The binder covered a mostly helical surface of an acyl carrier protein from Bacteroidota, where a strip of nonpolar side chains was bordered by acidic residues and a short loop. All structures and binding effects described here were computed, not measured.

Target sequence: MEKFVNCFFELLDDTDKSLITSDTVFKELEEWTSILALSLIAMVDEVYDVTLDTDDIRDANKLEDLYRAIQQKM

Starting nanobody (VHH) sequence: ELQLVESGGGLVQAGGSLTVSCAASGRGFSKRNLGWSRQAPGKERELVAVILTRFSTTYADTVKGRFTISRDNAKNTLYLQMNSLKPEDTAMYYCAAVRFRDFRLVYWGQGTQVTVSG

Modelled complex:
């Protein structure tokens, strides 16, 4: 979980680190765009060797939800 | 540095097919995860399809079963085969390349227009 939150923060340019926790509603972040979703999918593949698909992202609300989806695919 | 140029767009009848391409120049194409996005007039750009360096793919629900993404690392080229086209697929199509460790640089092309007439 801590590793995932840190890797997610590394995708962002202009967001304060204090705003990025396991409870963050990532779709409400100002920097969240559909294009950032490509970066997220790329990160998850490179760090966890799993494919996070668009359904996983659509159904998730918090960063914690994304991490649980990743764990289920490992 | 990586540069991307899309091509292959055009006017096509509903129900028709079209392949758009993205030619890359520079370094690192094979080490990047790739995707297609599109932007219709008056709408936000949306992610359409992704192909990873390991060739795993994912698609937006709106295009599943109709679109196929592929890559040719030897030719530094990304493809999107679009079948069963609908007027709703009318958009500017952009390719993108990203690697997680290069967080500050998402490489984008200038786009290729696809217009689907009913």
């Amino acid at each position: 979980m801590e590793k995932f939150v840190n890797c997610f923060f590394e995708l962002l340019d202009d967001t304060d680190k204090s705003l990025i926790t396991s409870d963050t509603v990532f779709k409400e972040l100002e920097e969240w765009t559909s294009i950032l979703a490509l970066s997220l999918i790329a990160m998850v593949d490179e760090v966890y060797d799993v494919t996070l698909d668009t359904d996983d992202i659509r159904d998730a609300n918090k960063l914690e939800d994304l991490y649980r989806a990743i764990q289920q695919k490992m | 540095e990586l540069q991307l140029v899309e091509s292959g767009g055009g006017l096509v009848q509903a129900g028709g097919s079209l392949t758009v391409s993205c030619a890359a120049s520079g370094r690192g194409f094979s080490k990047r995860n790739l995707g297609w996005s599109r932007q219709a007039p008056g709408k936000e750009r949306e992610l359409v399809a992704v192909i990873l360096t390991r060739f795993s793919t994912t698609y937006a629900d709106t295009v599943k079963g109709r679109f196929t993404i592929s890559r040719d690392n030897a030719k530094n080229t990304l493809y999107l085969q679009m079948n069963s086209l609908k007027p709703e697929d009318t958009a500017m199509y952009y390719c993108a390349a990203v690697r997680f460790r290069d967080f500050r640089l998402v490489y984008w092309g200038q786009g290729t227009q696809v217009t689907v007439s009913g």

Numbering was sequential along each chain, with no antibody scheme applied. In the starting model, binder Phe100 in CDR3 lay among target Cys7, Glu10, Leu11, Met43 and Val47, while binder Leu47, Val50 and Val98 surrounded target Leu38. CDR2 followed the target from Asp45 to Thr54. Each design was made from, and compared with, the best sequence so far, termed the baseline.

K31T was predicted to make no appreciable difference and was not retained. Neither lysine nor threonine at this CDR1 position made a persistent contact with the target, so removing the positive charge cost no evident interaction.

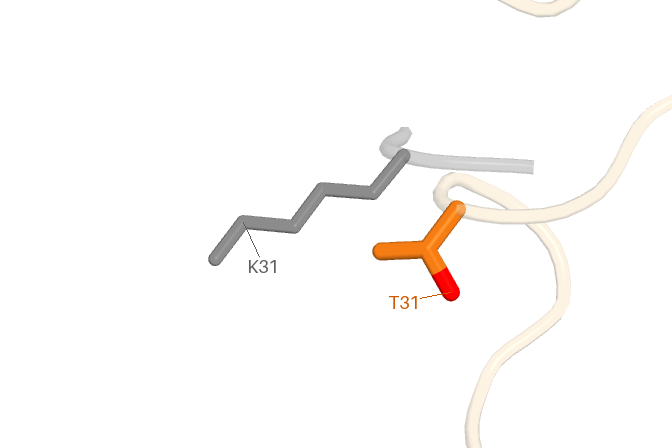
K31T, with no target residue near enough to draw; close-ups show the old side chain in gray, the new one in orange and target residues in blue. Throughout, dashed lines are the polar contacts of just the one model drawn; the text follows the consensus of the predictions, so the two can differ.

Introducing R54G produced a decline in predicted binding, and the starting sequence remained the baseline. Binder Arg54 in CDR2 had formed a salt bridge with target Asp49. Glycine cannot replace that charge and also loosens the backbone, but the variant could not be placed reliably on the target, leaving either explanation tentative.

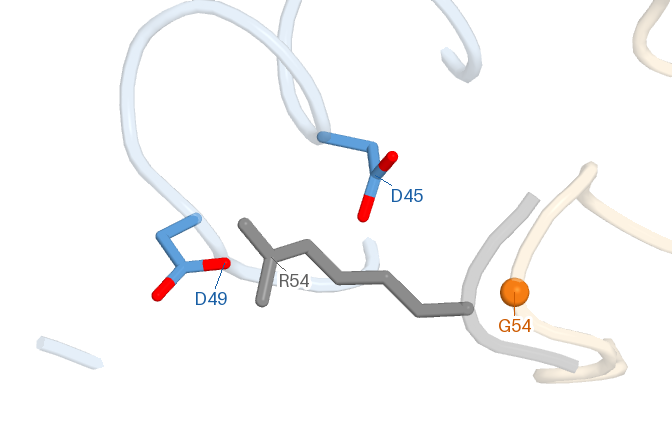
R54G, with target Asp45 and Asp49.

The N33S/T58M variant was predicted to bind more avidly and became the baseline. In CDR1, Ser33 stayed against target Ala42 but gave up the asparagine's hydrogen bond to target Glu46. In CDR2, Met58 exchanged a hydrogen bond to the target Thr54 backbone for broader packing against target Ile41, Asp53 and Thr54. Elsewhere, binder Ser37 gained a hydrogen bond to target Ser34 and binder Arg104 engaged target Glu10 and Asp13, while binder Lys64 lost its salt bridge to target Asp55. This design alone could not apportion the benefit.

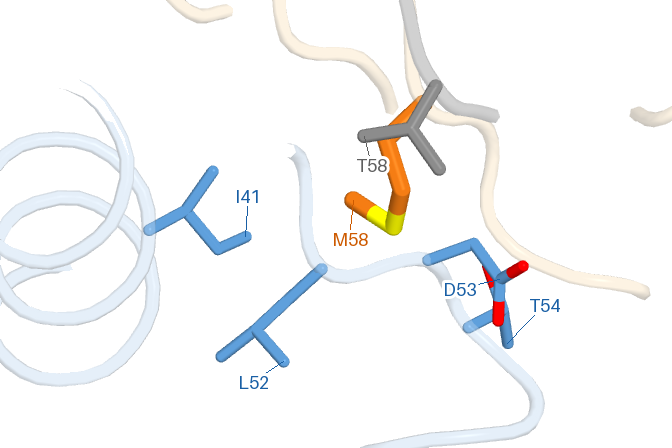
T58M, with target Ile41, Leu52, Asp53 and Thr54.

With R32Y/R104Y, the binder was expected to hold the target more strongly, and both substitutions were carried forward. Binder position 32 made no lasting contact before or after. In CDR3, Tyr104 gave up the arginine's bonds to target Asp13 and the Glu10 backbone, stayed against target Leu11, and added packing and a hydrogen bond with target Ser39. A ring bearing a hydroxyl plausibly suited these mixed nonpolar and polar neighbors. Binder Val98 gained contact with target Ser39 and Ala42, whereas binder Trp108 left target Ile35.

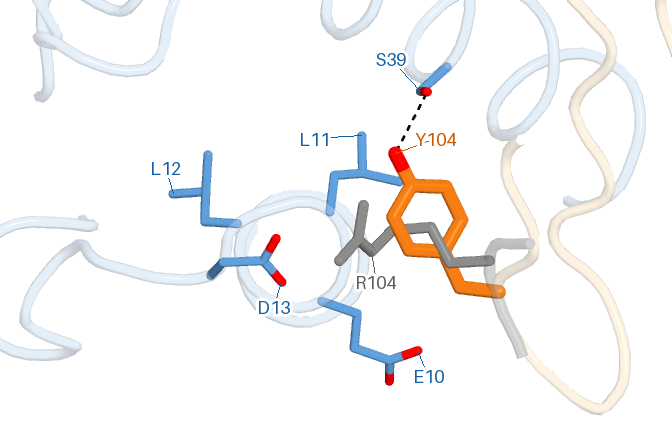
R104Y, with target Glu10, Leu11, Asp13 and Ser39.

The computed effect of V50F/V98T was a large reduction in target engagement, and the design was discarded. Binder Val50 had rested against target Leu38 and Ile41, and binder Val98 against target Leu38, Ser39 and Ala42. No dependable arrangement of the new complex emerged. Phenylalanine may have crowded the helix, or threonine may have buried a hydroxyl unfavorably.

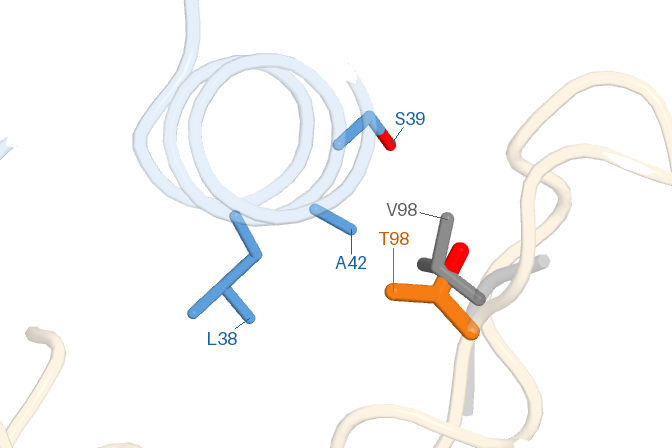
V98T, with target Leu38, Ser39 and Ala42.

Following M58S/R99T, predicted binding was reduced, and the baseline stood. Binder Ser58 replaced methionine's packing with a hydrogen bond to the target Thr54 backbone, and binder Thr99 lost the arginine's marginal contact with target Glu46. Binder Ser56 and Lys64 regained bonds to target Thr51 and Asp55, respectively, but binder Arg101 lost its hold on target Glu46. The cost could have arisen in either loop.

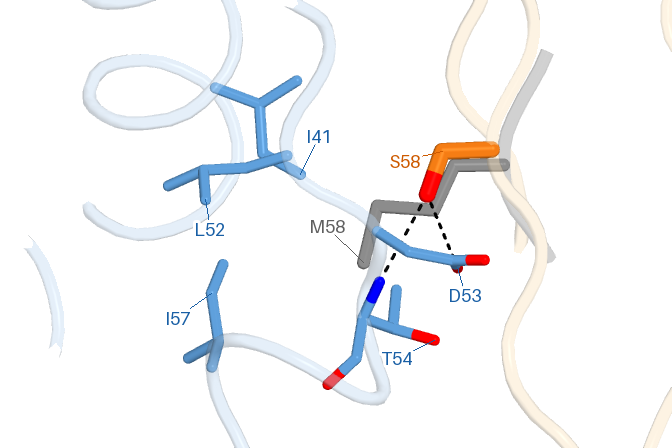
M58S, with target Ile41, Asp53, Thr54 and Ile57.

M58T was a predicted improvement, and this return to the original residue became the baseline. Binder Thr58 lay against target Asp53 and hydrogen-bonded to the target Thr54 backbone, while binder Ser56 and Lys64 again bonded to target Thr51 and Asp55. A short polar residue apparently fitted this loop better than methionine. Serine had restored the same bonds, so the preceding design may have suffered from the missing methyl group or from R99T. The result also suggested that N33S drove the earlier paired gain.

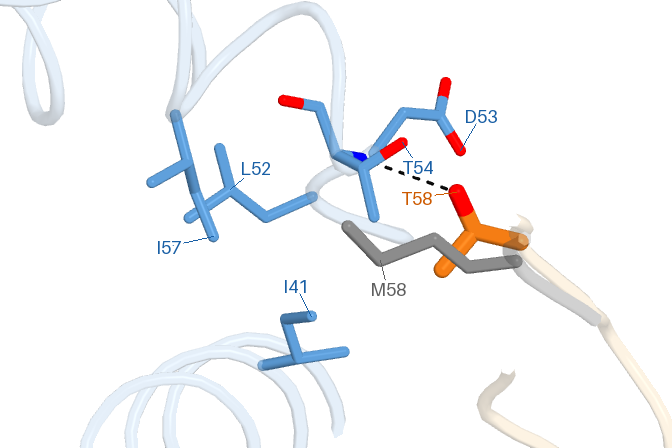
M58T, with target Ile41, Asp53, Thr54 and Ile57.

Introducing V50L/L52D brought a steep decline in modelled binding, and neither substitution was kept. Binder Val50 had contacted target Leu38 and Ile41, and binder Leu52 had contacted target Asp45 and Thr51. The variant's placement was too uncertain to assign new contacts. Repulsion between the added aspartate and target Asp45 was plausible, as was crowding by the larger residue at binder position 50.

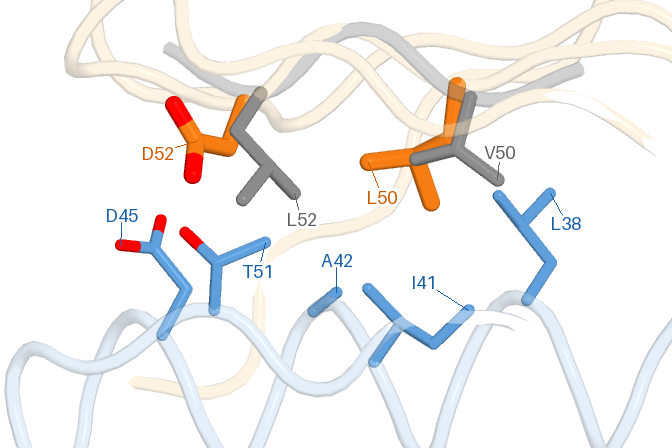
V50L/L52D, with target Leu38, Ile41, Asp45 and Thr51.

The F100M/Y104T variant was predicted to bind far less avidly and was rejected. Binder Met100 touched target Ser39, Ala42, Met43 and Glu46, but no longer reached target Cys7, Glu10, Leu11 or Val47. Binder Thr104 kept none of the tyrosine's contacts, and binder Ser33, Leu52 and Val98 also lost packing. Removing both rings probably uncovered the nonpolar patch around target Leu11, although their separate contributions were unresolved.

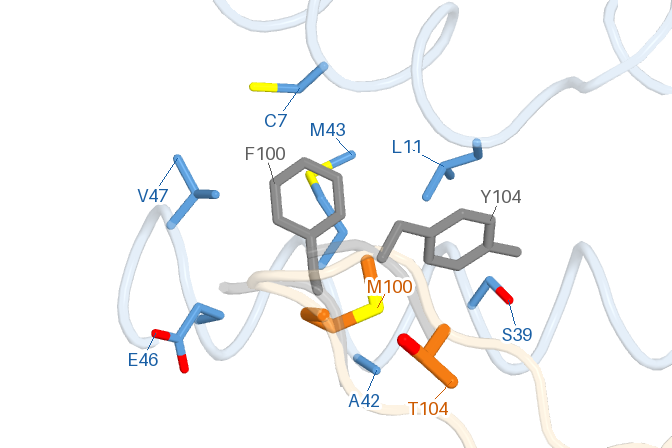
F100M/Y104T, with target Cys7, Leu11, Ser39, Met43 and Val47.

When altered by R54W/Y104F, the binder was expected to bind less strongly, so the baseline was unchanged. Binder Arg54, by now paired with both target Asp45 and Asp49, gave way to a tryptophan that packed and hydrogen-bonded with Asp45 alone. Binder Phe104 remained against target Leu11 and Ser39 but lacked the hydroxyl that had bonded to the latter. Either polar loss could have mattered.

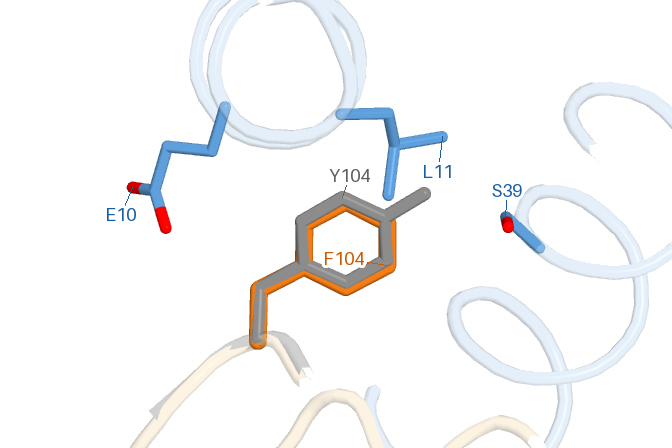
Y104F, with target Glu10, Leu11 and Ser39.

The predicted effect of T53S/T58Q was much weaker engagement, and the pair was dropped. Binder position 53 only grazed target Asp45 with either residue. Binder Gln58 lay against target Thr51 and Asp53 without threonine's bond to the target Thr54 backbone, and binder Leu52 and Ser56 both lost contact with target Thr51. The longer side chain may have displaced its neighbors, though T53S could not be excluded as a cause.

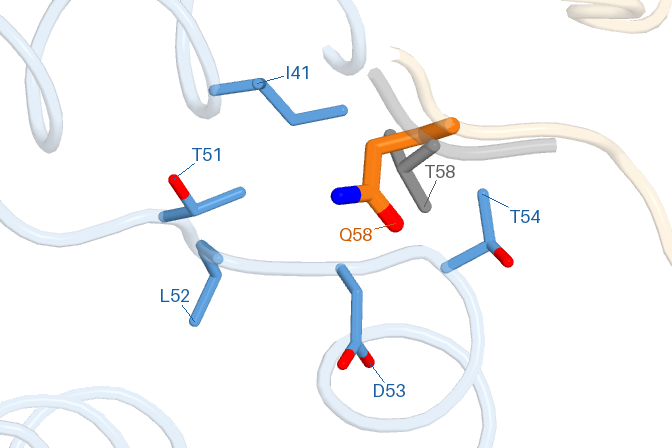
T58Q, with target Thr51, Asp53 and Thr54.

Following S33A, computed binding was essentially unaltered, and serine was retained. Alanine sat against target Ala42 as serine had, suggesting that the hydroxyl contributed little at this binder position.

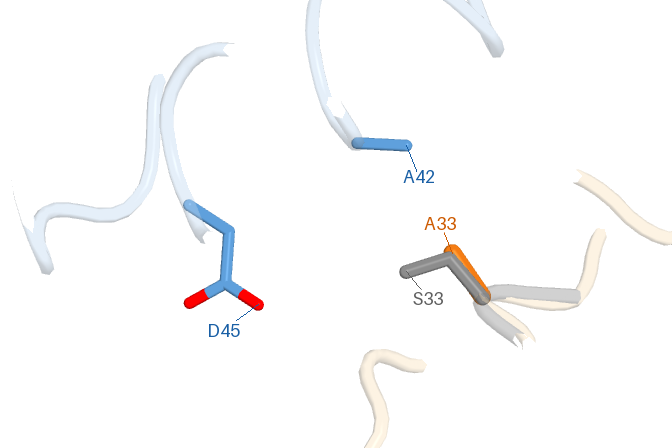
S33A, with target Ala42 and Asp45.

Y104R was a predicted setback and was not adopted. Binder Arg104 contacted target Leu11, hydrogen-bonded to its backbone and formed a salt bridge with target Asp13, but lost the tyrosine's packing and hydrogen bond at target Ser39. This single reversion isolated a benefit of tyrosine, whose fit against the helix seemed to outweigh an added charge pair.

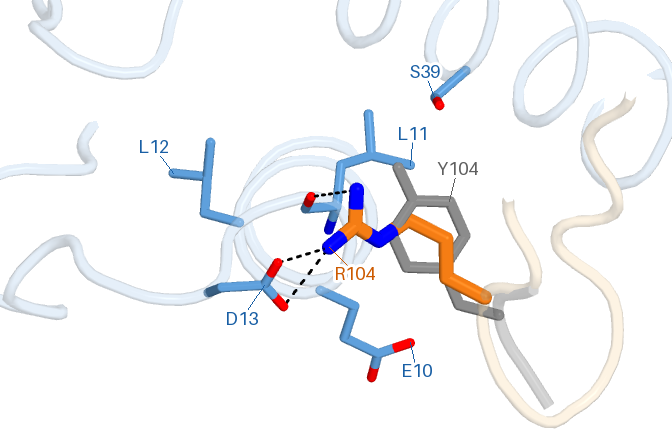
Y104R, with target Glu10, Leu11, Asp13 and Ser39.

Introducing S33R/R54Y led to a large fall in predicted binding, and the design was set aside. Binder Arg33 kept contact with target Ala42 and added salt bridges to target Asp45 and Glu46. Binder Tyr54 packed and hydrogen-bonded with target Asp45, forfeiting both of arginine's salt bridges. The contacts did not readily explain so large a loss, although a bulky charged residue may have been costly to accommodate at binder position 33.

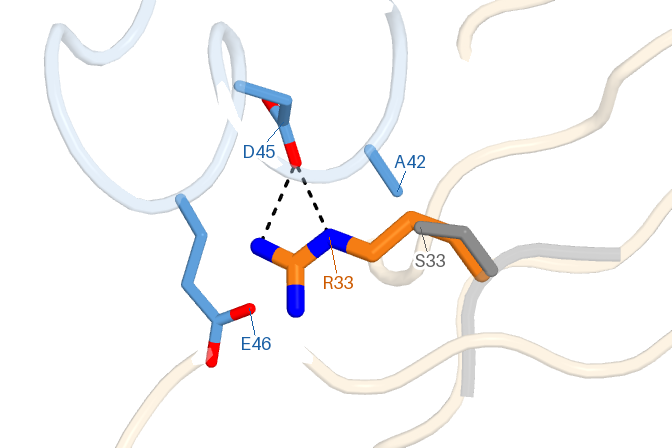
S33R, with target Ala42, Asp45 and Glu46.

The S33A/R101L variant was predicted to bind about as well as the baseline, which it did not replace. Binder Ala33 still met target Ala42, and binder Leu52 gained contact with target Ile41. Like arginine, binder Leu101 lay against target Glu46 and hydrogen-bonded to it through its own main chain, which probably explained why the charge was dispensable.

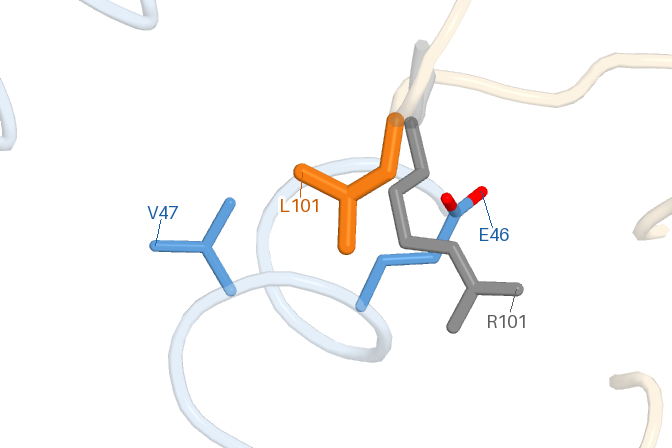
R101L, with target Glu46 and Val47.

With T58R, the binder was expected to bind far less strongly, and threonine stayed. The arginine formed a salt bridge with target Asp53, bonded to the target Leu52 backbone and pressed against target Thr51. However, the bond to the target Thr54 backbone disappeared, as did that between binder Ser56 and target Thr51. As with methionine and glutamine, a long side chain appeared incompatible with these two bonds.

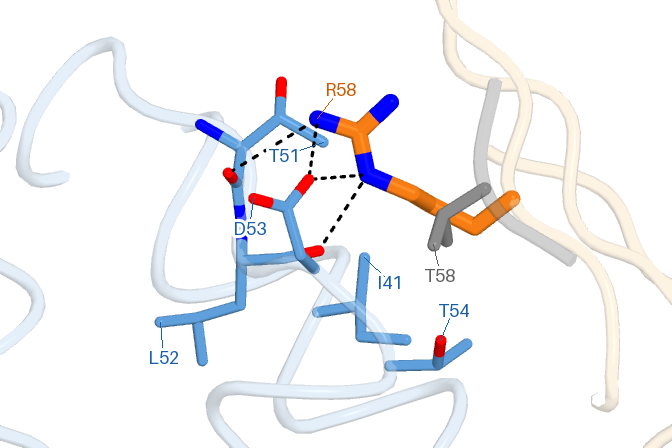
T58R, with target Thr51, Leu52, Asp53 and Thr54.

The modelled effect of S33G/F100R was a severe loss of engagement, and the baseline was kept. Binder Gly33 no longer held target Ala42. Binder Arg100 paired with target Glu10 and touched target Glu46, but abandoned target Cys7, Leu11, Met43 and Val47. Binder Leu52 shifted its contacts, and binder Val98 and Arg101 lost interactions. A charged group was probably ill suited to the nonpolar patch, although glycine may have added to the loss.

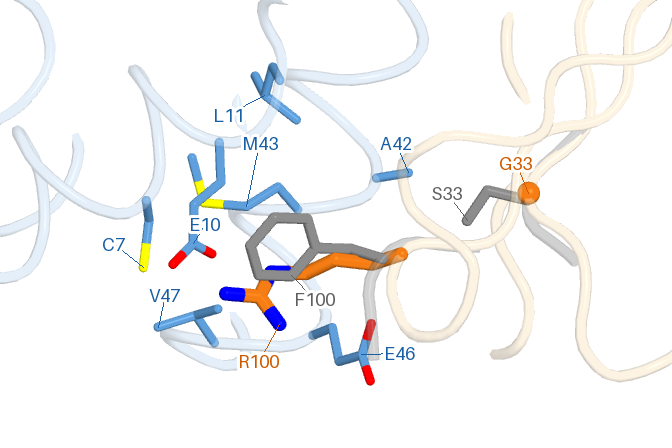
S33G/F100R, with target Glu10, Leu11, Ala42, Met43 and Glu46.

Following R54G/R99H, predicted binding was weakened, and neither change was carried forward. Binder Gly54 lacked the salt bridges to target Asp45 and Asp49, and binder His99 lost a glancing contact with target Glu46. Binder Ser56 also lost its bond to target Thr51, and binder Phe100 its contact with target Glu10 and backbone bond to target Glu46. Both designs replacing binder Arg99 thus disturbed an adjacent residue, suggesting a role in shaping CDR3.

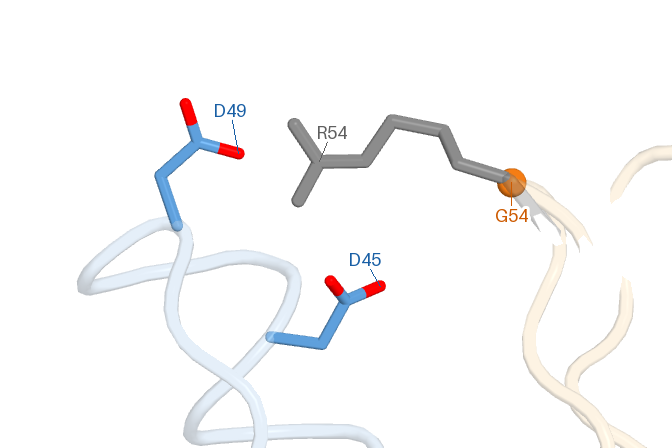
R54G, with target Asp45 and Asp49.

S33A/R54G was predicted to be roughly neutral and left the baseline in place. Binder Ala33 preserved the contact with target Ala42, whereas binder Gly54 lost both salt bridges and binder Ser56 its bond to target Thr51. The contacts did not explain this tolerance. Since R54G had impaired the starting design, the value of the arginine apparently depended on the surrounding sequence.

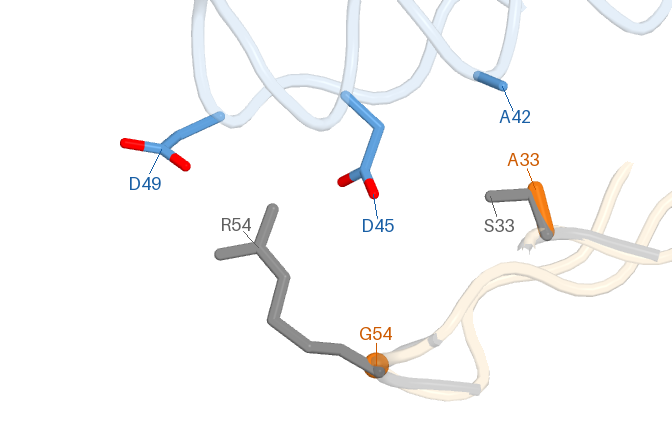
S33A/R54G, with target Ala42, Asp45 and Asp49.

The best design overall was the one produced by the M58T reversion. It differed from the start by R32Y/N33S/R104Y and was predicted to bind far better, with moderate confidence in the modelled interface.

Final sequence: ELQLVESGGGLVQAGGSLTVSCAASGRGFSKYSLGWSRQAPGKERELVAVILTRFSTTYADTVKGRFTISRDNAKNTLYLQMNSLKPEDTAMYYCAAVRFRDFYLVYWGQGTQVTVSG

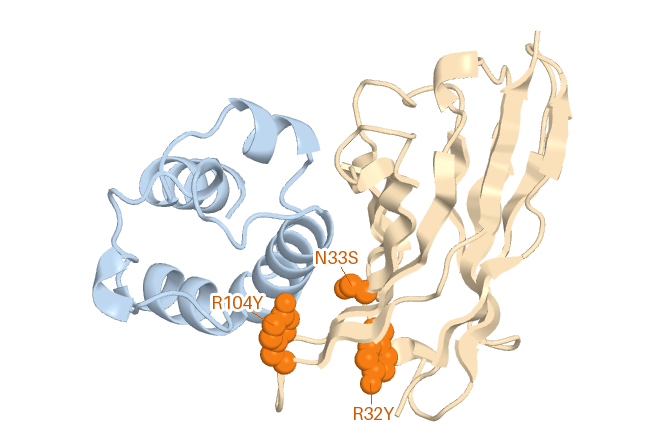
The final complex, with the target in pale blue, the binder in pale orange and side chains differing from the start as orange spheres.

Taken together, the predictions favored a binder that covered the target's nonpolar strip with aromatic and compact aliphatic side chains. Binder Phe100 occupied the patch around target Leu11 and Met43, binder Tyr104 spanned target Leu11 and Ser39, and binder Val50, Leu52 and Val98 lined the helix from target Leu38 to Asp45. Of these, only Tyr104 was tested singly. Along the target loop, the preferred binder residue at position 58 was threonine, bonded to the target Thr54 backbone. Binder position 33 suited a small residue, serine or alanine, opposite target Ala42, and binder Arg54 near target Asp45 and Asp49 appeared useful but not always necessary.

The predictions disfavored long side chains at binder position 58 and arginine at 104. On the evidence of paired substitutions, they also disfavored extra bulk at binder positions 33 and 50, an acid at 52, a polar residue at 98, and replacement of Arg99 or Phe100. Although the target was acidic, every design that introduced an arginine formed a new salt bridge and yet was predicted to bind more weakly, suggesting that close fit mattered more than added positive charge.